# Notebook: a 67-residue minibinder against toluene tolerance protein

The target is toluene tolerance protein from Oceanospirillaceae.

Target sequence: MKRLLTSVALMLSLLLPTLPAQASWEAASGVVEKVTQDMVTLLEEGVDINNDASLNDAMARVEQRLDGLIDFDYIAQRVMGKFYRRANDAERAHFATVFKHTMVKTYTKALAGFEISRVEVAPQGPESPEPDKQVVTLNVYSGAGTRYSLVNYMLERDGQWQLVNVILDGINLRLTFTNQFADLAERNNGNIQQVITSWESQVDSRVTKTEGS

Starting binder sequence: MSKEESDEAFIIALDEVSENKPVDADGPYGKFANPYDKFFEEKRKAAANKTDDENSILGFFKRFLGL

The predicted pose of the binder on its target:
């Protein structure tokens, strides 16, 4: 009886969470820091956005790094919002592909076209209510010294820390895309295939205009 | 609360105070308290005090996103 109680006490101590909340934040912030460092290294080599081969190479390398950070099928589902259930599997897969291309192209051109002097991970903020949800803030400094805040929502899913939303100085990027999808869906009478086609056209137009500006 | 429900609550935190508001008008926002409201309280206050700077990374994303 006494030895059984000692064994139960040991089992109960083994059932207690062994991962402190600080360790979970450090794991999430480590993923953000590694991807950020990889992106900075890629861009220090130089990207010529006016040379198609240079731009395409940079986009492929950016995509490789974002694949380790973002589940584009999961995020595309959330961008589609209430229209996801109306879509068939082919439409869902098609939009996820189009959305991923949008993100890779936009991110590559932003990084290549903006003079970044420094990037830092901000100290941990308030303790998260749950360890599988962490907020990792990046401070990005321009060549002029202006600081921009990227609030990264990190979610642990299936043993991987994933980026699921970004607030860029008050602009909610996930919500922006969800609103764009909903607007296009209403304009196209709920026709998802037409929404995807219109999405591709809008992205190509905006990217071309940004290059010409 | 299931993991799926708590994941959703986390992802949509701060939607009500973002510059770009949700367009869904089918029901009142904030009908149910978001369990992450307190966790995001400081970010919510910071968003309210933000100043605009249009010649930068933010300006690029705003133009690209059509904002």
């Amino acid at each position: 009886m006494k030895r059984l109680l000692t064994s139960v006490a040991l089992m109960l101590s083994l059932l207690l969470p062994t991962l402190p909340a600080q360790a979970s934040w450090e794991a999430a912030s480590g993923v953000v820091e590694k991807v950020t460092q990889d992106m900075v290294t890629l861009l220090e080599e130089g990207v010529d956005i006016n040379n198609d081969a240079s731009l395409n190479d940079a986009m492929a390398r950016v995509e490789q790094r974002l694949d380790g950070l973002i589940d584009f099928d999961y995020i595309a589902q959330r961008v589609m919002g209430k229209f996801y259930r109306r879509a068939n599997d082919a439409e869902r897969a098609h939009f996820a592909t189009v959305f991923k291309h949008t993100m890779v192209k936009t991110y590559t051109k932003a990084l290549a076209g903006f003079e970044i002097s420094r990037v830092e991970v901000a100290p941990q903020g308030p303790e998260s209510p749950e360890p599988d949800k962490q907020v990792v803030t990046l401070n990005v400094y321009s060549g002029a010294g202006t600081r921009y805040s990227l609030v990264n929502y990190m979610l642990e899913r299936d043993g991987q820390w994933q980026l699921v939303n970004v607030i860029l100085d008050g602009i909610n990027l996930r919500l922006t895309f969800t609103n764009q999808f909903a607007d296009l869906a209403e304009r196209n009478n709920g026709n998802i295939q037409q929404v995807i086609t219109s999405w591709e056209s809008q992205v190509d137009s905006r990217v071309t205009k940004t290059e010409g500006s | 609360m299931s993991k799926e429900e708590s994941d959703e609550a986390f992802i949509i935190a701060l939607d009500e105070v973002s510059e770009n508001k949700p367009v869904d008008a089918d029901g009142p926002y904030g009908k149910f308290a978001n369990p992450y409201d307190k966790f995001f309280e400081e970010k919510r206050k910071a968003a309210a005090n933000k100043t605009d700077d249009e010649n930068s990374i933010l300006g690029f994303f705003k133009r690209f996103l059509g904002l």

No one has measured binding here: the structures and the effects of every change are the output of a structure prediction model.

## 1. E8D, N20D, F32Y

The predicted interface of the E8D, N20D, F32Y mutant was likely worse than that of the best design so far, which was still the starting design. In that design, binder E8 (helix 1) formed a salt bridge with target R78. N20, in the loop after helix 1, hydrogen-bonded through its side chain to the backbone of target N172 and to T176, while F32 (loop) had no steady contact. The model gave no trustworthy placement for the mutant, so its new contacts cannot be read. One possible reason is that aspartate at 20 replaced a neutral amide with a charge. None of the changes was kept.

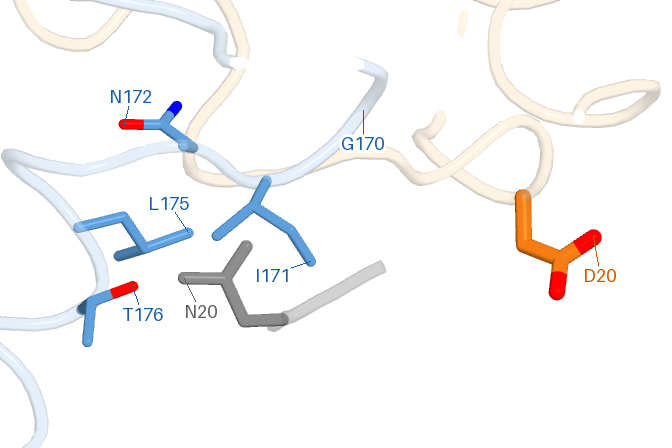
Close-up of N20D laid onto the earlier design's pose, with the old side chain in gray, the new one in orange and target residues G170, I171, N172, L175 and T176 in blue. Here and below, any dashes link polar atoms that lie close in one sampled model; only those that persist from model to model count as bonds in the text.

## 2. E19S, N20V, V23Y

Given E19S, N20V and V23Y, predicted binding to the target dropped. Binder E19, late in helix 1, had packed against target I171 and paired backbone to backbone with G170. N20 made the polar contacts to N172 and T176 described above, and V23 (loop) touched N179. No reliable pose came back for this mutant either. Valine cannot make side-chain hydrogen bonds, so the loss of N20's polar contacts may have contributed. The starting design remained the best so far.

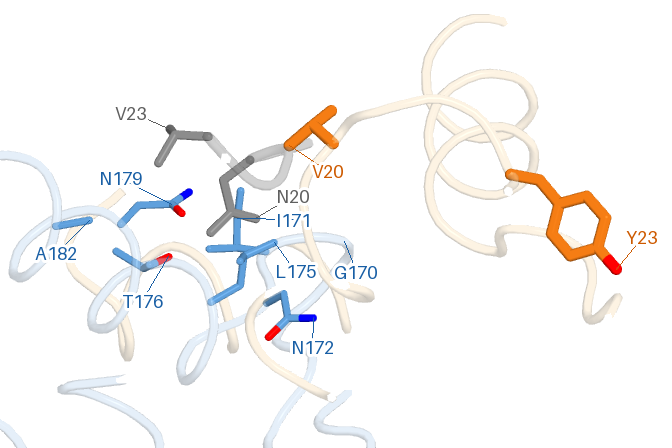
Close-up of N20V and V23Y laid onto the earlier design's pose, with target residues G170, I171, N172, L175, T176, N179 and A182.

## 3. I12L, I57L, L67A

The I12L, I57L, L67A mutant, set against the best design so far, was a weaker predicted binder of the target. I12 (helix 1) had only a marginal contact with target R174, I57 (start of helix 3) packed on F114, and L67, at the chain's end, packed on I171. The mutant's contacts could not be resolved with confidence. Alanine at 67 offers less surface to I171, which may have hurt, but the three changes were not separated. All were dropped.

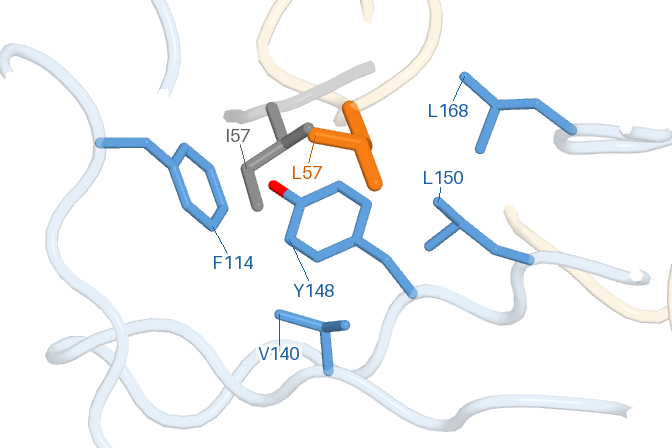
Close-up of I57L, with target residues F114, V140, Y148, L150 and L168.

## 4. F10L, I11K, Y36I

Modelled in complex with the target, the F10L, I11K, Y36I mutant was seemingly a much weaker binder. F10 (helix 1) had lain across target K133, V135, Y153 and M154. Its neighbor I11 sat among Y74, R78, V164 and R174, and Y36 (helix 2) rested on P129 and K133. The model could not place the mutant dependably. Lysine at 11 would bring a positive charge towards two target arginines, a plausible source of trouble. The starting design was retained.

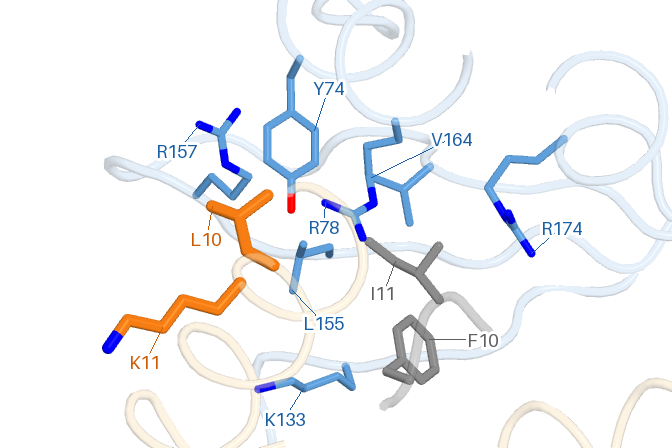
Close-up of F10L and I11K laid onto the earlier design's pose, with target residues Y74, R78, K133, L155, R157, V164 and R174.

## 5. P35G, S56G, I57L

Model output for P35G, S56G, I57L: greatly improved predicted binding to the target. L57 packed on target A110, F114 and Y148, where I57 had reached only F114, and its backbone hydrogen-bonded to Y148. G56, in the loop before helix 3, touched F114 and Y148 only lightly, and G35 (loop) grazed P126. The whole pose shifted, with F10 now meeting Q134 and L155. The fuller contact at 57 may have helped, but I57L had also been part of the weaker third mutant, so it cannot be credited alone. All three changes were carried forward.

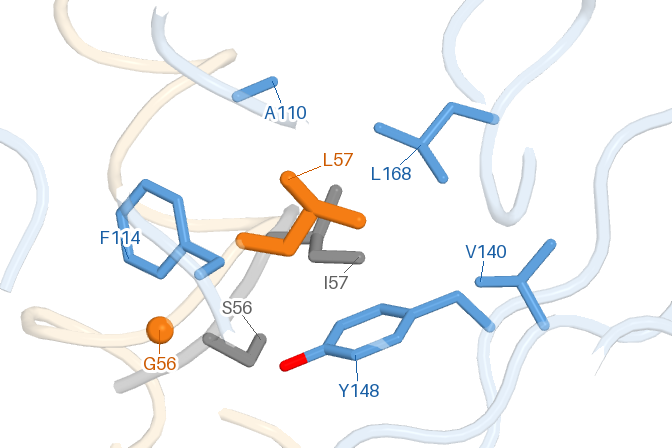
Close-up of S56G and I57L, with target residues A110, F114, V140, Y148 and L168.

## 6. S6A, E19D, G35M

The predicted interface of the S6A, E19D, G35M mutant was likely about equal to that of the best design so far. S6 (helix 1) had hydrogen-bonded to target K133, and alanine kept only a faint touch there. D19 still packed on L175, as E19 had, while M35 packed on P126, which G35 had merely brushed. The larger side chain at 35 may have offset the lost polar contact at 6. With no clear gain, the changes were not kept.

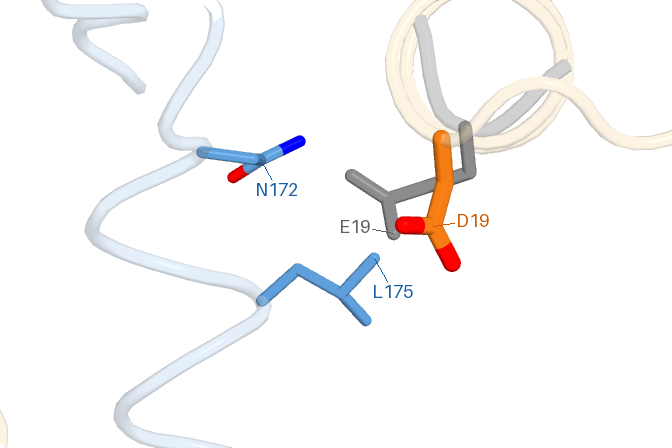
Close-up of E19D, with target residues N172 and L175.

## 7. E19Q, N55M, G56W

Given E19Q, N55M and G56W, predicted binding to the target dropped. Q19 held the contact with target L175, and M55 (loop) lightly touched Y148 instead of F114. W56 gained packing on G113 and F114, but nearby D53 lost its contacts with Y148 and L57 lost its backbone hydrogen bond to the same residue. The bulk of tryptophan may have disturbed these neighbors. The fifth mutant stayed the best design so far.

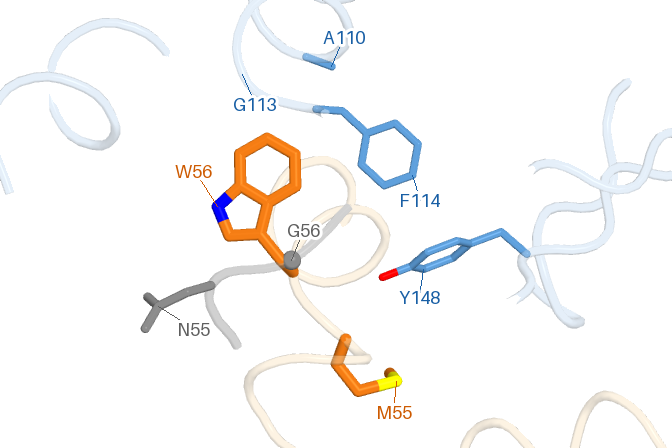
Close-up of N55M and G56W, with target residues A110, G113, F114 and Y148.

## 8. K3E, D15V, F40L

The K3E, D15V, F40L mutant, set against the best design so far, was a much weaker predicted binder of the target. K3, near the start of helix 1, had formed a salt bridge with target D132; E3 barely touched R157. D15 (helix 1) had bridged to R174 and hydrogen-bonded to Y153, N165 and N172, whereas V15 only brushed the last three. L40 (helix 2) kept V151 but lost I167. The loss of charge pairing at 3 and 15 probably mattered, though the changes were not separated. None was kept.

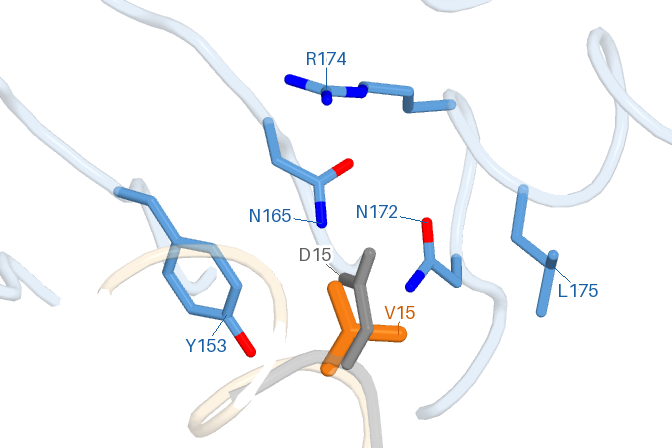
Close-up of D15V, with target residues Y153, N165, N172, R174 and L175.

## 9. I11V, Y29D, F64A

Modelled in complex with the target, the I11V, Y29D, F64A mutant was seemingly a much weaker binder. V11 still packed on target V164, along with Y74 and R174. Y29 (loop) had packed on P129, E130 and K133 and hydrogen-bonded to E130; D29 made no steady contact. F64 (helix 3) had filled a site lined by T102, T106, F177 and V207, where A64 left only light touches. The large loss of aromatic surface at 64 is a likely contributor. The pose also shifted, and the best design so far was unchanged.

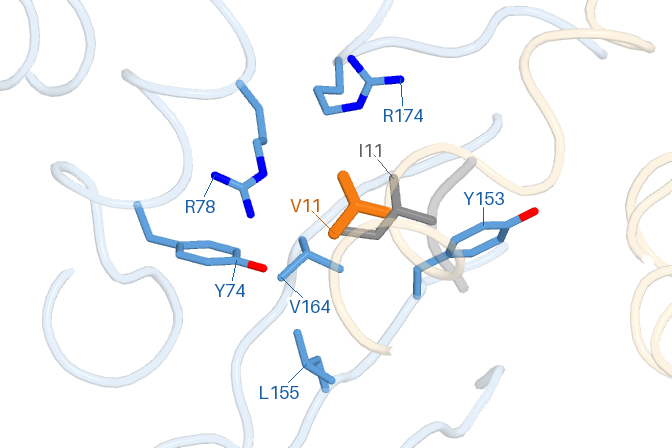
Close-up of I11V, with target residues Y74, R78, Y153, L155, V164 and R174.

## 10. F32Y, E42K, A46E

Model output for F32Y, E42K, A46E: improved predicted binding to the target. Y32 packed on target P129, E130 and K133 and hydrogen-bonded to E130, a polar contact that F32 could not make. E46 (helix 2) formed a new salt bridge with R147, where A46 had no steady contact. K42 (helix 2) touched nothing steadily, as before. Binder K31 also gained a salt bridge with E130. The added polar and charged pairs probably helped, though no change was tested alone. All three were carried forward.

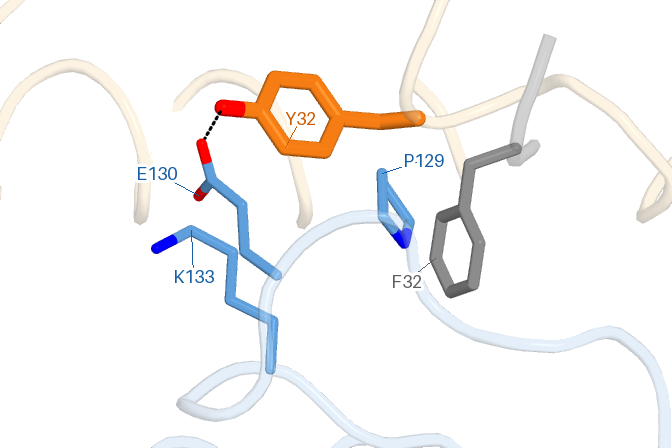
Close-up of F32Y, with the old binder laid onto the new pose and target residues P129, E130 and K133.

## 11. L57M, F60T, F61E

The predicted interface of the L57M, F60T, F61E mutant was likely worse than that of the best design so far. M57 kept target F114 but lost A110 and Y148. In helix 3, F60 had packed on T106, K109, A110, F114 and T210, and T60 only brushed T210. F61 had covered T106, A110, L168 and L173, and E61 kept L168 alone. Replacing two aromatic rings with smaller or charged side chains probably cost greasy contact. The tenth mutant remained the best so far.

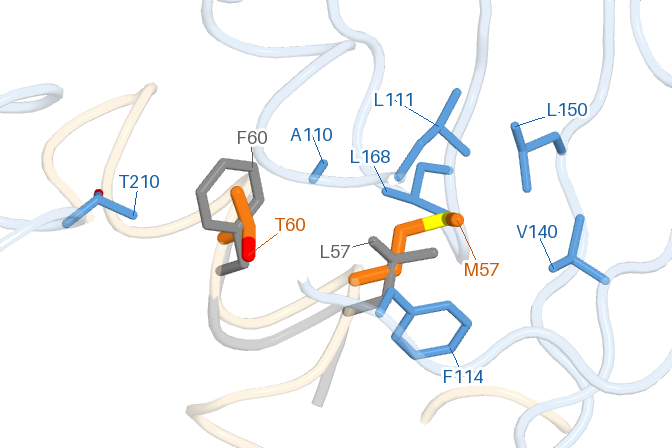
Close-up of L57M and F60T, with target residues A110, L111, F114, V140, L150, L168 and T210.

## 12. S6E, D15N, L65Q

Given S6E, D15N and L65Q, predicted binding to the target dropped. E6 lost S6's hydrogen bond to target K133 and sat near the like-charged E130. N15 kept hydrogen bonds to Y153 and N172 but gave up the salt bridge with R174. L65 (helix 3) had packed on L173, T176 and F177, and Q65 kept only T176 of these while adding I171. Unfavorable charge at 6 is one plausible cause among three. Nothing was carried forward.

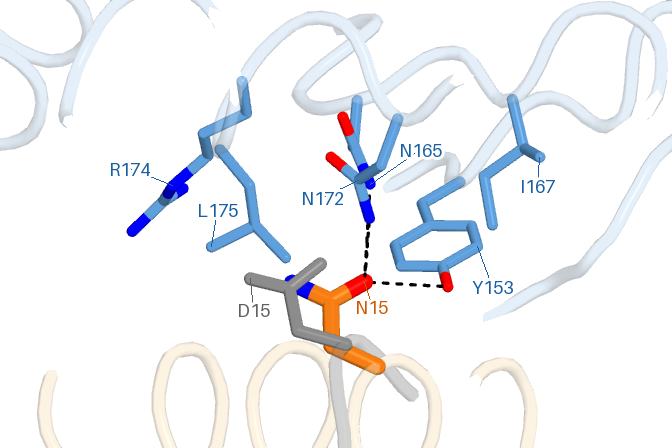
Close-up of D15N, with target residues Y153, N165, I167, N172, R174 and L175.

## 13. L14M, D15I, L57V

The L14M, D15I, L57V mutant, set against the best design so far, was a roughly equivalent predicted binder of the target. M14 (helix 1) kept its packing and backbone hydrogen bond with target Y153. I15 lost D15's salt bridge with R174 and its hydrogen bonds, leaving faint touches. V57 kept F114 and Y148 but not A110. Neighboring I11 gained Y153 and L155, which may have compensated, yet the contacts do not fully explain so even a result. The best design was left as it was.

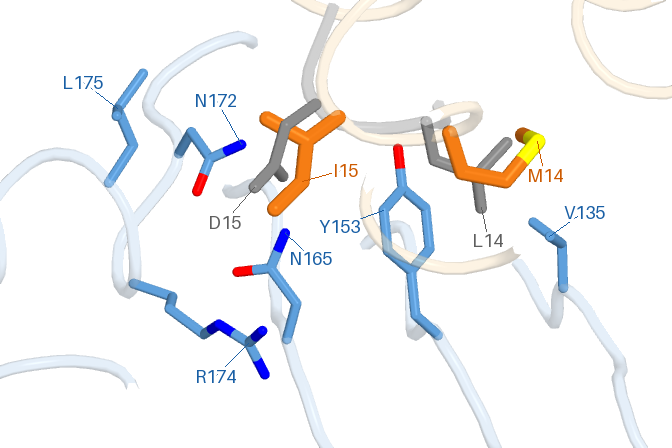
Close-up of L14M and D15I, with target residues V135, Y153, N165, N172, R174 and L175.

## 14. E8Y, F10Q, G56L

Modelled in complex with the target, the E8Y, F10Q, G56L mutant was seemingly a much weaker binder. E8 had paired with target R78, F10 had packed on K133, Q134, V135 and L155, and G56 had lightly touched F114 and Y148. The model offered no dependable pose for the mutant. Tyrosine cannot replace glutamate's charge beside R78, and glutamine is a poor stand-in for a buried ring; either may have contributed. All three changes were discarded.

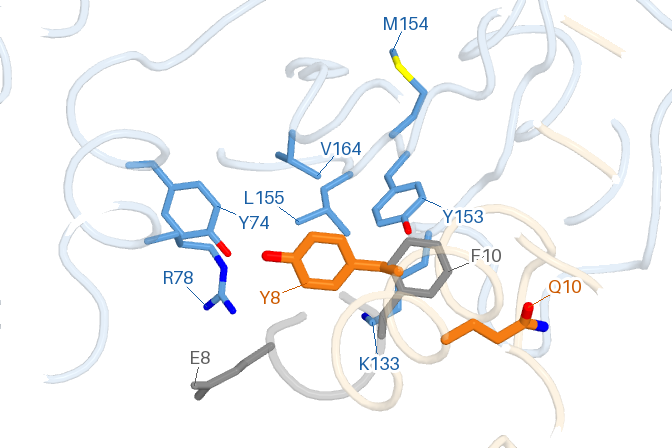
Close-up of E8Y and F10Q laid onto the earlier design's pose, with target residues Y74, R78, K133, Y153, M154, L155 and V164.

## 15. S18E, A47D, F64H

Model output for S18E, A47D, F64H: impaired predicted binding to the target. E18 (helix 1) packed on target I167. D47 (helix 2) hydrogen-bonded to the backbone of G170 but placed its negative charge close to D169. H64 lost T102, T106 and F177, turning to R206, V207 and T208 with new hydrogen bonds to the backbones of R206 and T208. The more polar ring at 64 may suit that largely greasy site less well. The tenth mutant was still the best so far.

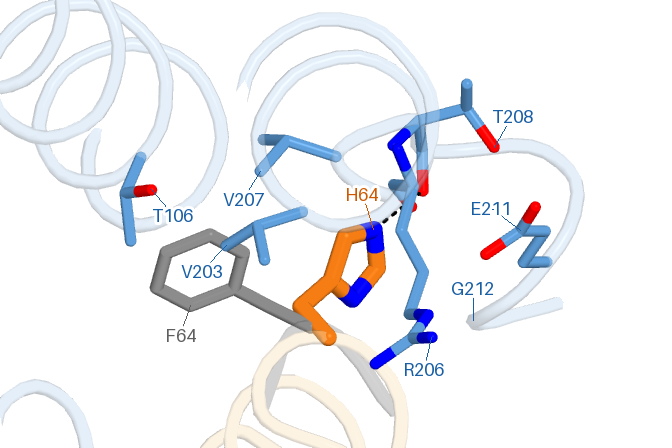
Close-up of F64H, with target residues T106, V203, R206, V207, T208, E211 and G212.

## 16. S6N, D7L, R63K

The predicted interface of the S6N, D7L, R63K mutant was likely much worse than that of the best design so far. N6 only brushed target E130 and K133. D7 (helix 1) had formed a salt bridge with K133; L7 packed on Y74 and L155 instead. K63 (helix 3) packed on T210. Nearby K3 also lost its salt bridge with D132. The loss of charge pairing at this end of helix 1 is the likeliest explanation. None of the changes was kept.

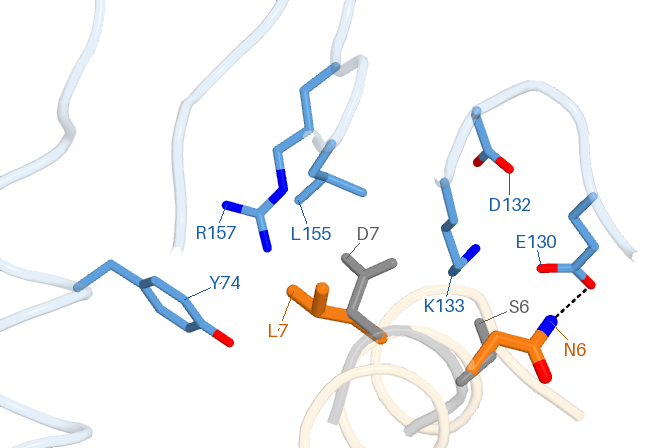
Close-up of S6N and D7L, with target residues Y74, E130, D132, K133, L155 and R157.

## Final design

The tenth mutant was the overall best, with a far better predicted interface than the starting design. It carries F32Y, P35G, E42K, A46E, S56G and I57L.

Final binder sequence: MSKEESDEAFIIALDEVSENKPVDADGPYGKYANGYDKFFEKKRKEAANKTDDENGLLGFFKRFLGL

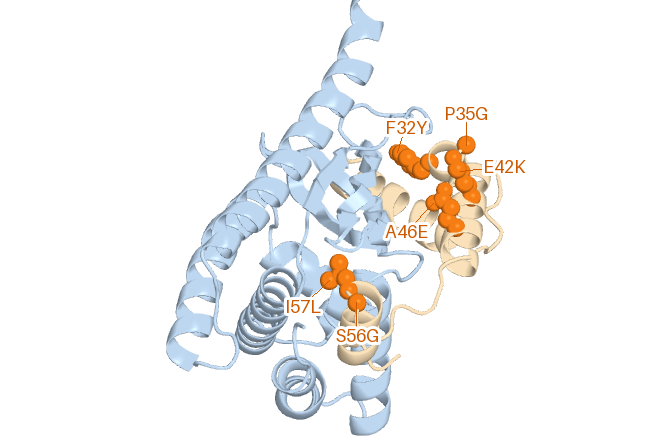
The whole final complex, with the target in pale blue, the binder in pale orange and the side chains that differ from the start shown as orange spheres.

## What this target wants from a binder

The predictions favor a greasy helix 3. Phenylalanine at 60, 61 and 64 and leucine at 65 cover target residues such as T106, A110, L173 and F177, and every mutant that made one of these smaller or more polar was predicted weaker. Leucine suits 57, though valine appeared in an equivalent mutant. Glycine is favored at 56, since mutants with tryptophan or leucine there fared worse.

On helix 1, the predictions favor phenylalanine at 10 and isoleucine at 11, flanked by charges that match the target: K3 to D132, D7 to K133 and E8 to R78. D15 pairs with R174, but its importance is uncertain, because valine and asparagine came with losses while isoleucine did not. Tyrosine at 32 and glutamate at 46 add contacts to E130 and R147, although F32Y also appeared in a weaker mutant.

What to avoid, on these predictions, is negative charge near D132, E130 or D169, positive charge beside R78 and R174, and bulk at 56. Most changes were tested in groups, so these remain leanings rather than rules.